Target, an anti-sigma factor antagonist from Amycolatopsis: MTVAVERLGRTVVLVVDGDVDLSTAPELHRAIESALDAGPRRLVVDLTLVRFLNSAGLEVLLAARRRAGQDTDLRLVATTRAVWRPLQVTRLHEELVIHASLPAAIAAPSSTGDEAATGG

Starting nanobody: QVQLVESGGGLVQAGGSLRLSCAASGFTSKYATNGWYRQAPGKEREFVAAIVSVDDTTYYADSVKGRFTISRDNAKNTVYLQMNSLKPEDTAVYYCAVADSPGELREEDFDYWGQGTQVTVSS

Predicted starting complex, target first:
């Protein structure tokens, strides 16, 4: 498993490639914690290259959501069956903000600061 | 109970346009993918276009790119397929389908299907 970091202004993008399981989840957790320590406005975790995701990986994503809180707008990109099915079966897709493409995740309006302005 | 009702099919001359509609009921997933498939007589059903509800990400078959546009109306829970520059090769029954998951899906990933609407393009 590898994690590539891209910085786009106040947005940090983590591109995760490989399997996220008990042996690799600590590495993903550390990458997310490091990105959040920088205080970005938005963190995008791109999971499109993830081929396997189990409960250990799901726990990391949930911990990331809790750590981001209201300070960082956490977004996921999740389109493959290997990622979507675990999120759906556990209903974590209801607690996370998920996009079908990286450009959409980067460009989307803020859900924390602009809901009244965008909800219409 | 999810129901999908296609409409807007018909007979049109080559070079013409049609707009297909797919009205969904009993379905409320923000992560759904709506797809259009088509099947000509004696051929396998083939992918045409898809749109993901959460962010309007779209996908098109190469054979329809630039001619067809898929779009969505949240208020009406309806997906549209605008078909321009129609060719006789576009003649088929067009099916609307939906899956409760985002992304570029395979035909087998779609859970619900409409009954289809006939599109006939005369030369």
């Amino acid at each position: 498993m590898t994690v590539a970091v891209e910085r786009l202004g106040r947005t940090v993008v983590l591109v995760v490639d490989g399997d996220v399981d008990l042996s690799t989840a600590p590495e993903l957790h550390r990458a997310i914690e490091s990105a959040l320590d920088a205080g970005p406005r938005r963190l995008v975790v791109d999971l499109t290259l993830v081929r396997f995701l189990n409960s250990a990986g799901l726990e990391v994503l949930l911990a990331a959501r809790r750590r981001a809180g209201q300070d960082t707008d956490l977004r996921l990109v999740a389109t493959t069956r290997a990622v979507w099915r675990p999120l759906q079966v556990t209903r974590l897709h209801e607690e996370l903000v998920i996009h079908a493409s990286l450009p959409a995740a980067i460009a989307a309006p803020s859900s924390t600061g602009d809901e009244a302005a965008t909800g219409g | 109970q999810v129901q999908l009702v296609e409409s807007g099919g018909g007979l049109v001359q080559a070079g013409g346009s049609l707009r297909l509609s797919c009205a969904a009921s009993g379905f409320t997933s923000k992560y759904a993918t709506n797809g259009w498939y088509r099947q000509a007589p004696g051929k396998e059903r083939e992918f045409v276009a898809a749109i993901v509800s959460v962010d309007d990400t779209t996908y098109y078959a190469d054979s329809v790119k630039g001619r067809f546009t898929i779009s969505r109306d949240n208020a009406k829970n309806t997906v549209y397929l605008q078909m321009n520059s129609l060719k006789p090769e576009d003649t088929a029954v067009y099916y609307c389908a939906v899956a409760d998951s985002p992304g570029e899906l395979r035909e087998e990933d779609f859970d619900y299907w409409g009954q289809g609407t006939q599109v006939t393009v005369s030369s």

The site comprised target residues in helices (Arg81, Trp84, Arg85, Gln88, His93, Ala104), strands (Ala78, Ile98, His99) and loops (Thr79, Thr80, Leu96, Ala100, Ser101). All structures and outcomes below were computed predictions, not laboratory measurements.

## Design 1: D100N

In the binder's CDR3, Asp100 hydrogen-bonded through its backbone to target Gln88. D100N was predicted to weaken binding. The complex could not be modelled reliably; since asparagine keeps the same backbone, the lost charge may have mattered.

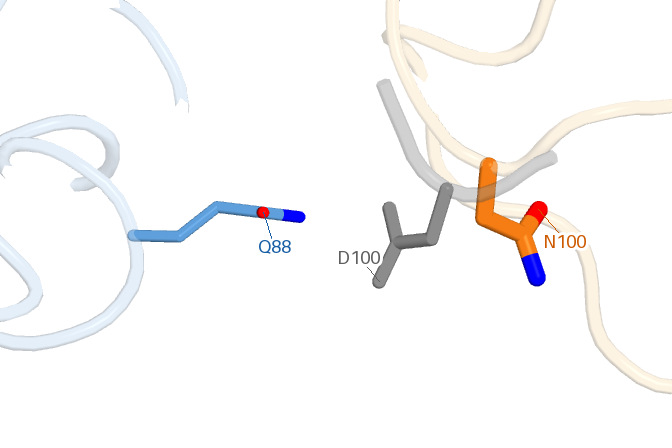
D100N beside target Gln88, with the old side chain gray, the new one orange and the target blue. Only one of the repeated predictions is pictured each time, with dashes for its possible hydrogen bonds; a bond that most other predictions lack is treated as absent in the text.

## Design 2: Y31F

Tyr31 in CDR1 lay against target Trp84, His93 and Ile98 and hydrogen-bonded to the His93 backbone. Predicted affinity was lower with Y31F. No dependable placement emerged, but the result suggested a role for the hydroxyl.

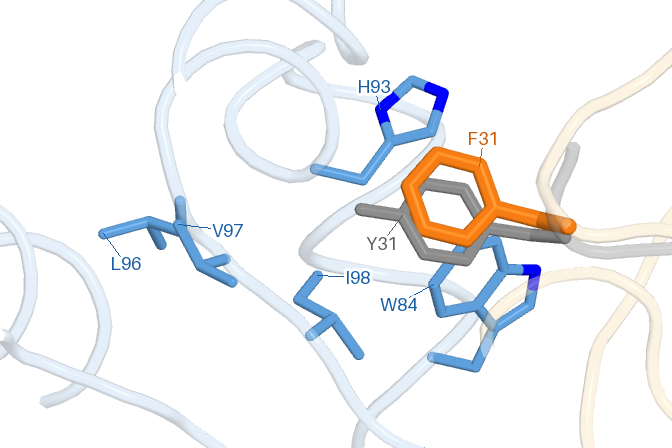
Y31F with target Trp84, His93 and Ile98.

## Design 3: S101Y

Ser101 in CDR3 touched target Trp84. S101Y was predicted to bind better and became the current lead. The tyrosine reached target Thr80, Arg81, Trp84 and Arg85, while binder Asp55 and Thr57 lost their packing on target Ala100. The ring probably suited the flat indole and long arginine side chains.

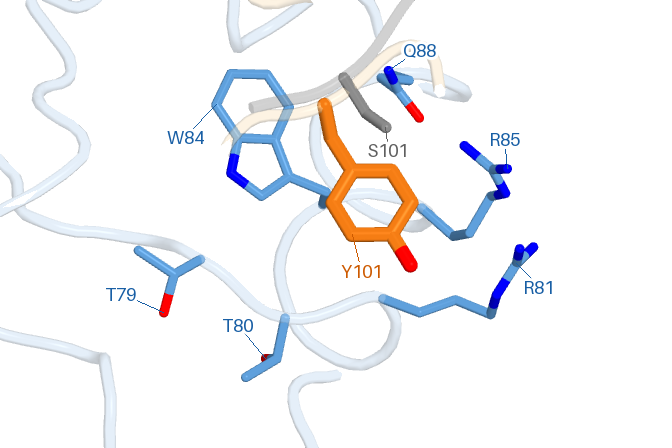
S101Y with target Thr80, Arg81, Trp84 and Arg85.

## Design 4: P102L and L105T

In CDR3, Pro102 rested on target Trp84 and Ala100, and Leu105 grazed target Thr79. Together, P102L and L105T brought a large predicted loss. The binding geometry was uncertain, and the two effects could not be separated.

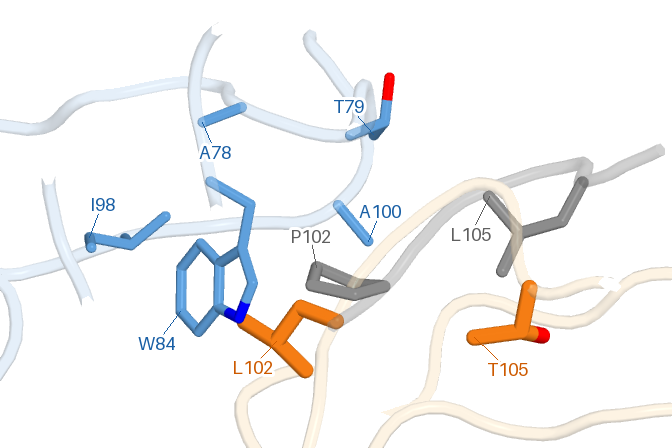
P102L and L105T with target Thr79, Trp84 and Ala100.

## Design 5: D100P

In the current lead, binder Asp100 formed a salt bridge with target Arg85 besides its backbone bond to Gln88. D100P was predicted to be helpful and was carried forward. The backbone bond survived, though the bridge went, as did one from binder Asp109 to target Arg81. Binder Pro102 gained packing on target Thr79, binder Gly103 a backbone-to-backbone hydrogen bond with that threonine, and binder Glu104 contact with target Thr80. Proline may have favored a better-fitting loop shape.

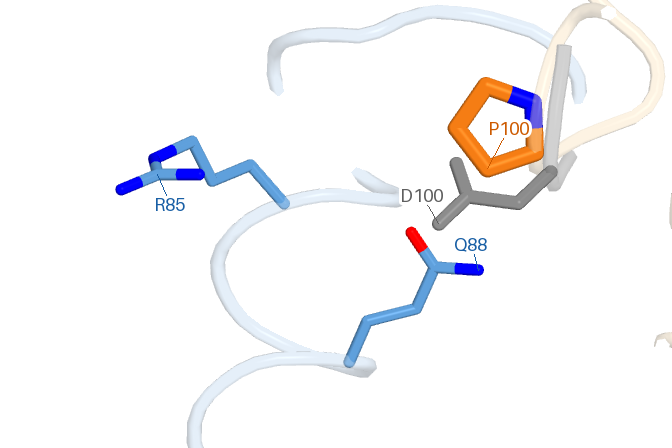
D100P with target Arg85 and Gln88.

## Design 6: P102L

Binder Pro102 now contacted target Thr79, Trp84 and Ala100. P102L alone was predicted to weaken binding greatly. Leucine met target Trp84, Ile98, His99 and Ala100, and binder Tyr31 gained hydrogen bonds to the target backbone. However, binder Gly103 lost its bond to target Thr79, and binder Tyr101 and Glu104 left target Thr80. The compact proline probably positioned its neighbors.

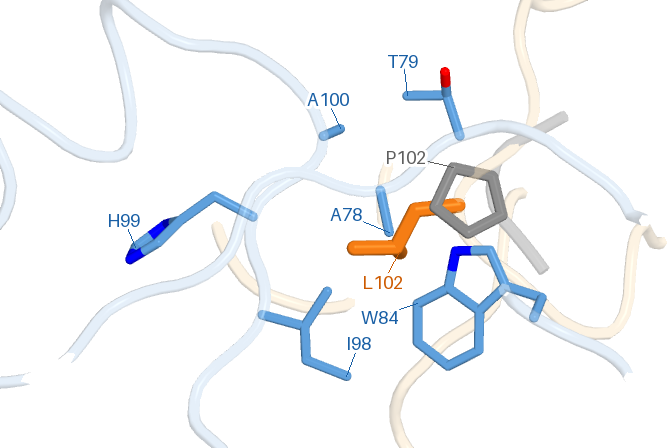
P102L with target Thr79, Trp84, Ile98, His99 and Ala100.

## Design 7: D55E and P100D

Asp55 in CDR2 only brushed target Ala100, Ser101 and Ala104, while binder Pro100 held the backbone bond to target Gln88. D55E with the reversion P100D was predicted to strengthen binding, so the current lead now carried D55E and S101Y.

Binder Glu55 hydrogen-bonded to the backbone of target Ala100 and Ser101 and to that serine's side chain, and packed against target Ala100 and Ala104. Target Arg85 gained salt bridges from binder Asp100 and Asp111 and packing from binder Tyr101. Both longer reach and restored charge may have contributed.

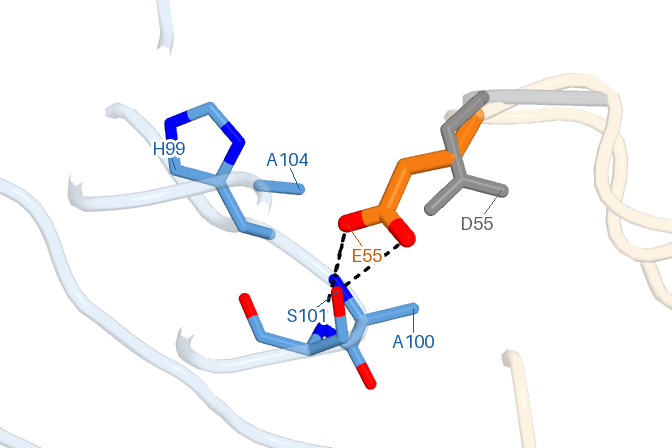
D55E with target Ala100, Ser101 and Ala104.

## Design 8: E104L

Glu104 in CDR3 leaned on target Thr80. With E104L, predicted affinity was much lower. Leucine found no lasting contact, and binder Tyr31 lost its packing on target His93. Binder Asp100 and Tyr101 also lost their polar links to target Arg85 and Arg81, respectively. A hydrophobic residue at this polar edge may have unsettled the loop.

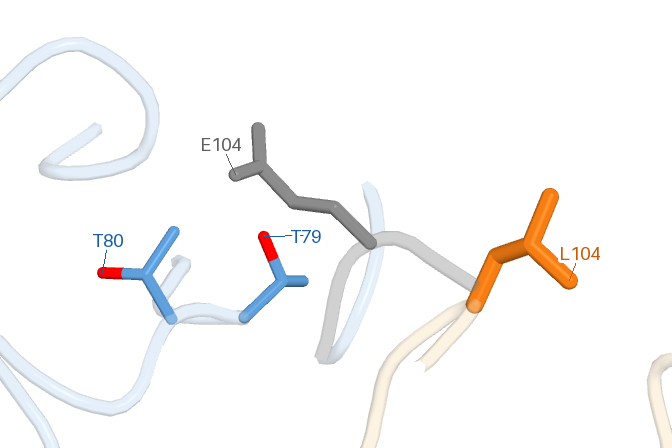
E104L with target Thr79 and Thr80.

## Design 9: Y101D

Binder Tyr101 covered target Thr80, Arg81, Trp84 and Arg85 and hydrogen-bonded to Arg81. Y101D was predicted to be very harmful. No reliable arrangement was found; a charge complementary to the arginines apparently could not replace the ring.

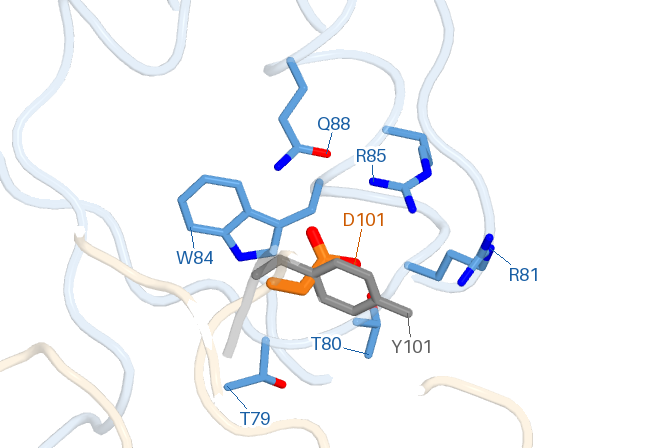
Y101D overlaid on the earlier design's pose, with target Thr80, Arg81, Trp84 and Arg85.

## Design 10: P102Y and E104T

Binder Pro102 sat against target Thr79, Trp84 and Ala100, and binder Glu104 against target Thr80. The design with P102Y and E104T was predicted to bind far worse. The tyrosine touched target Trp84, His99 and Ala100, and the threonine target Thr79. Binder Glu55 traded its bonds to target Ser101 for contact with His99. The bulkier ring may have shifted the interface, although neither mutation was tested alone.

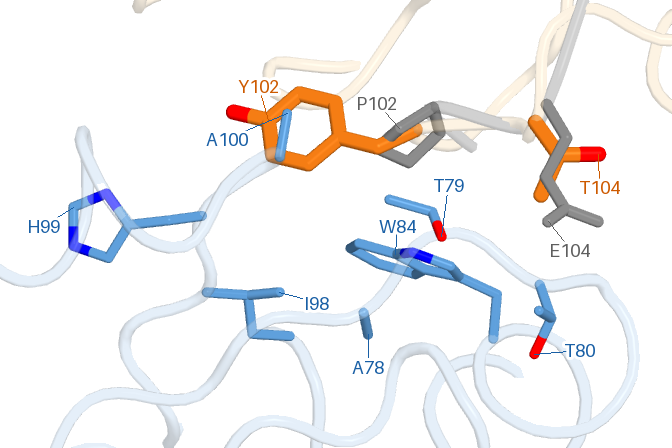
P102Y and E104T with target Thr79, Thr80, Trp84, His99 and Ala100.

## Design 11: Y31R and D109K

Binder Tyr31 packed against target Trp84, His93 and Ile98, whereas Asp109 in CDR3 scarcely reached target Arg81. A large predicted loss followed Y31R and D109K. The binder could not be placed with confidence, but added positive charge may have suited this arginine-bearing site poorly.

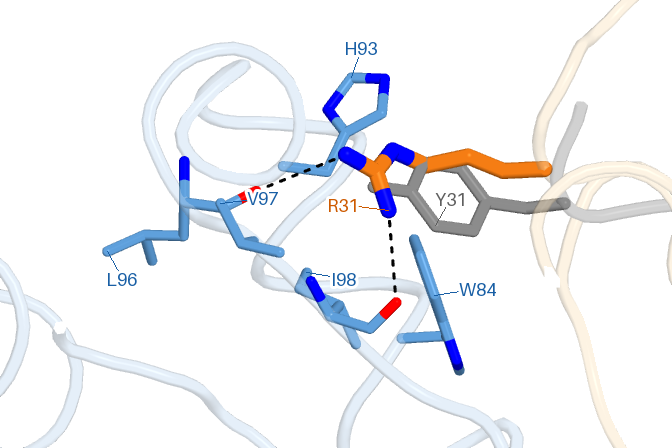
Y31R with target Trp84, His93 and Ile98.

## Design 12: D100V

Binder Asp100 paired with target Arg85 and bonded through its backbone to Gln88. D100V was predicted to weaken binding. Valine kept the backbone bond, but target Arg85 lost its salt bridges and its packing with binder Tyr101, and binder Pro102 left target Thr79. Valine seemingly gave up the charge without the compensating loop contacts seen with proline.

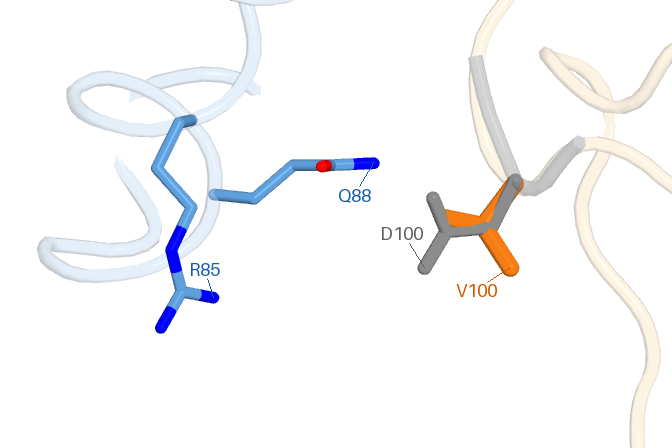
D100V with target Arg85 and Gln88.

## Design 13: Y31V and D111Q

Binder Tyr31 contacted target Trp84, His93 and Ile98, and Asp111 in CDR3 formed salt bridges with target Arg81 and Arg85. Predicted affinity was far lower with Y31V and D111Q. Valine made no consistent contact, and glutamine only skimmed target Arg85. Hydrogen bonds from binder Glu55 to target Ser101 and from binder Tyr101 to target Arg81 also disappeared. Lost aromatic packing, lost charge or both could explain the result.

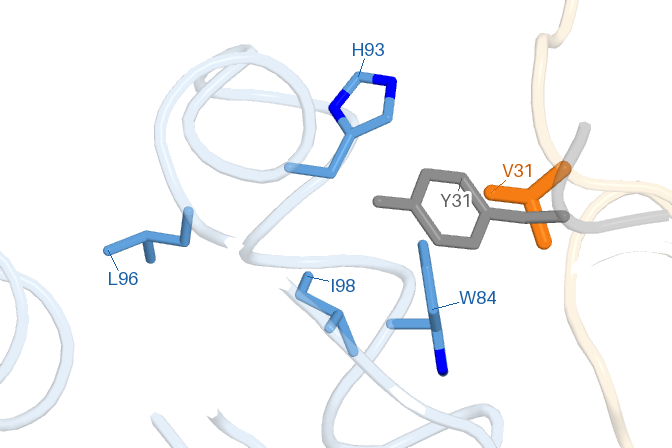
Y31V with target Trp84, His93 and Ile98.

## Design 14: E55I and G103R

Binder Glu55 hydrogen-bonded to target Ala100 and Ser101, and Gly103 in CDR3 to the backbone of target Thr79. Combining E55I and G103R was predicted to be strongly harmful, and no trustworthy complex resulted. Isoleucine's lack of polar groups or crowding by arginine could have been responsible.

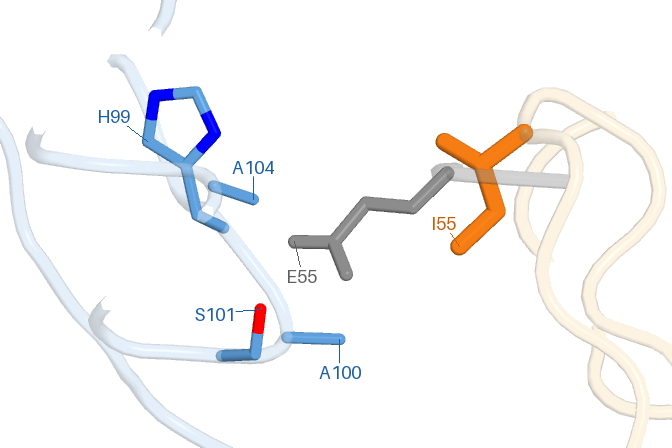
E55I overlaid on the earlier design's pose, with target Ala100, Ser101 and Ala104.

## Design 15: D111W

Binder Asp111 bridged target Arg81 and Arg85. D111W was predicted to bind worse. Tryptophan made only marginal contact with target Arg81, which also lost its hydrogen bond from binder Tyr101. Charge appeared more useful here than bulk.

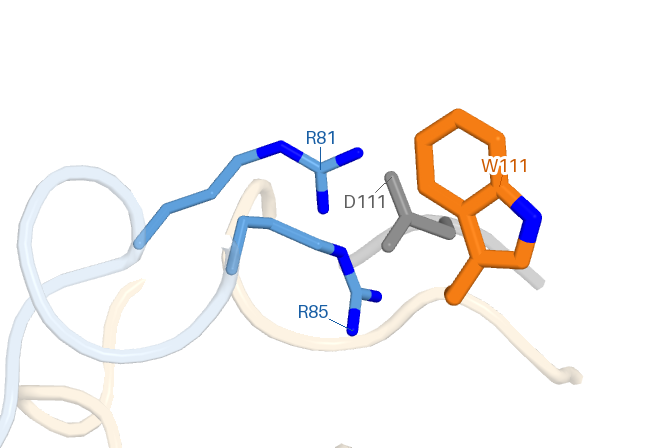
D111W with target Arg81 and Arg85.

## Design 16: E55K and G103S

Binder Glu55 engaged target Ala100, Ser101 and Ala104, while binder Gly103 bonded to target Thr79. E55K with G103S produced a large predicted loss. No convincing structure was available to explain it; charge reversal and the loss of glycine's backbone freedom were both plausible causes.

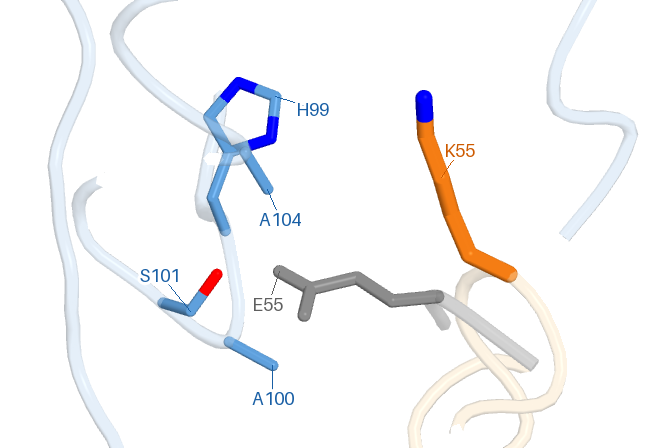
E55K with target His99, Ala100, Ser101 and Ala104.

## Final design

The best was design 7, which carried D55E and S101Y and was predicted to bind far better than the start, with a confidently modelled interface.

Final sequence: QVQLVESGGGLVQAGGSLRLSCAASGFTSKYATNGWYRQAPGKEREFVAAIVSVEDTTYYADSVKGRFTISRDNAKNTVYLQMNSLKPEDTAVYYCAVADYPGELREEDFDYWGQGTQVTVSS

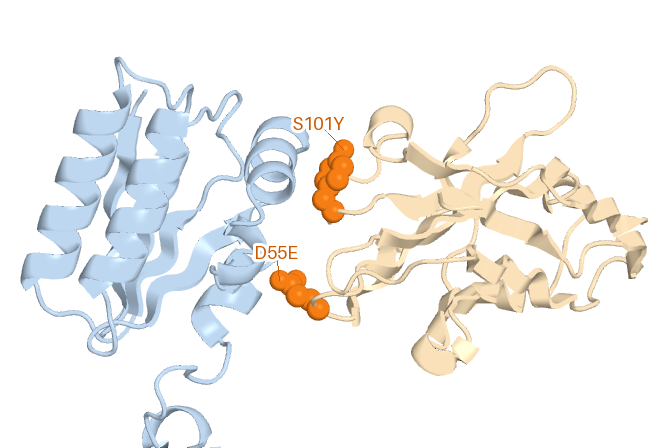
The final complex, with the target pale blue, the binder pale orange and the D55E and S101Y side chains as orange spheres.

The predictions favored rings around target Trp84: tyrosine at binder positions 31 and 101, and proline at 102. They favored aspartate at binder position 111, facing target Arg81 and Arg85, and at 100, facing Arg85, although proline at 100 was helpful in an earlier lead. At the edges, the best design used binder Glu55 to reach the target's Ala100–Ser101 loop, and binder Gly103 and Glu104 to hold target Thr79 and Thr80.

The predictions disfavored phenylalanine at binder position 31, asparagine or valine at 100, aspartate at 101, leucine at 102 or 104, and tryptophan at 111. Every design that added lysine or arginine also showed a large predicted loss, though those mutations were tested only in pairs.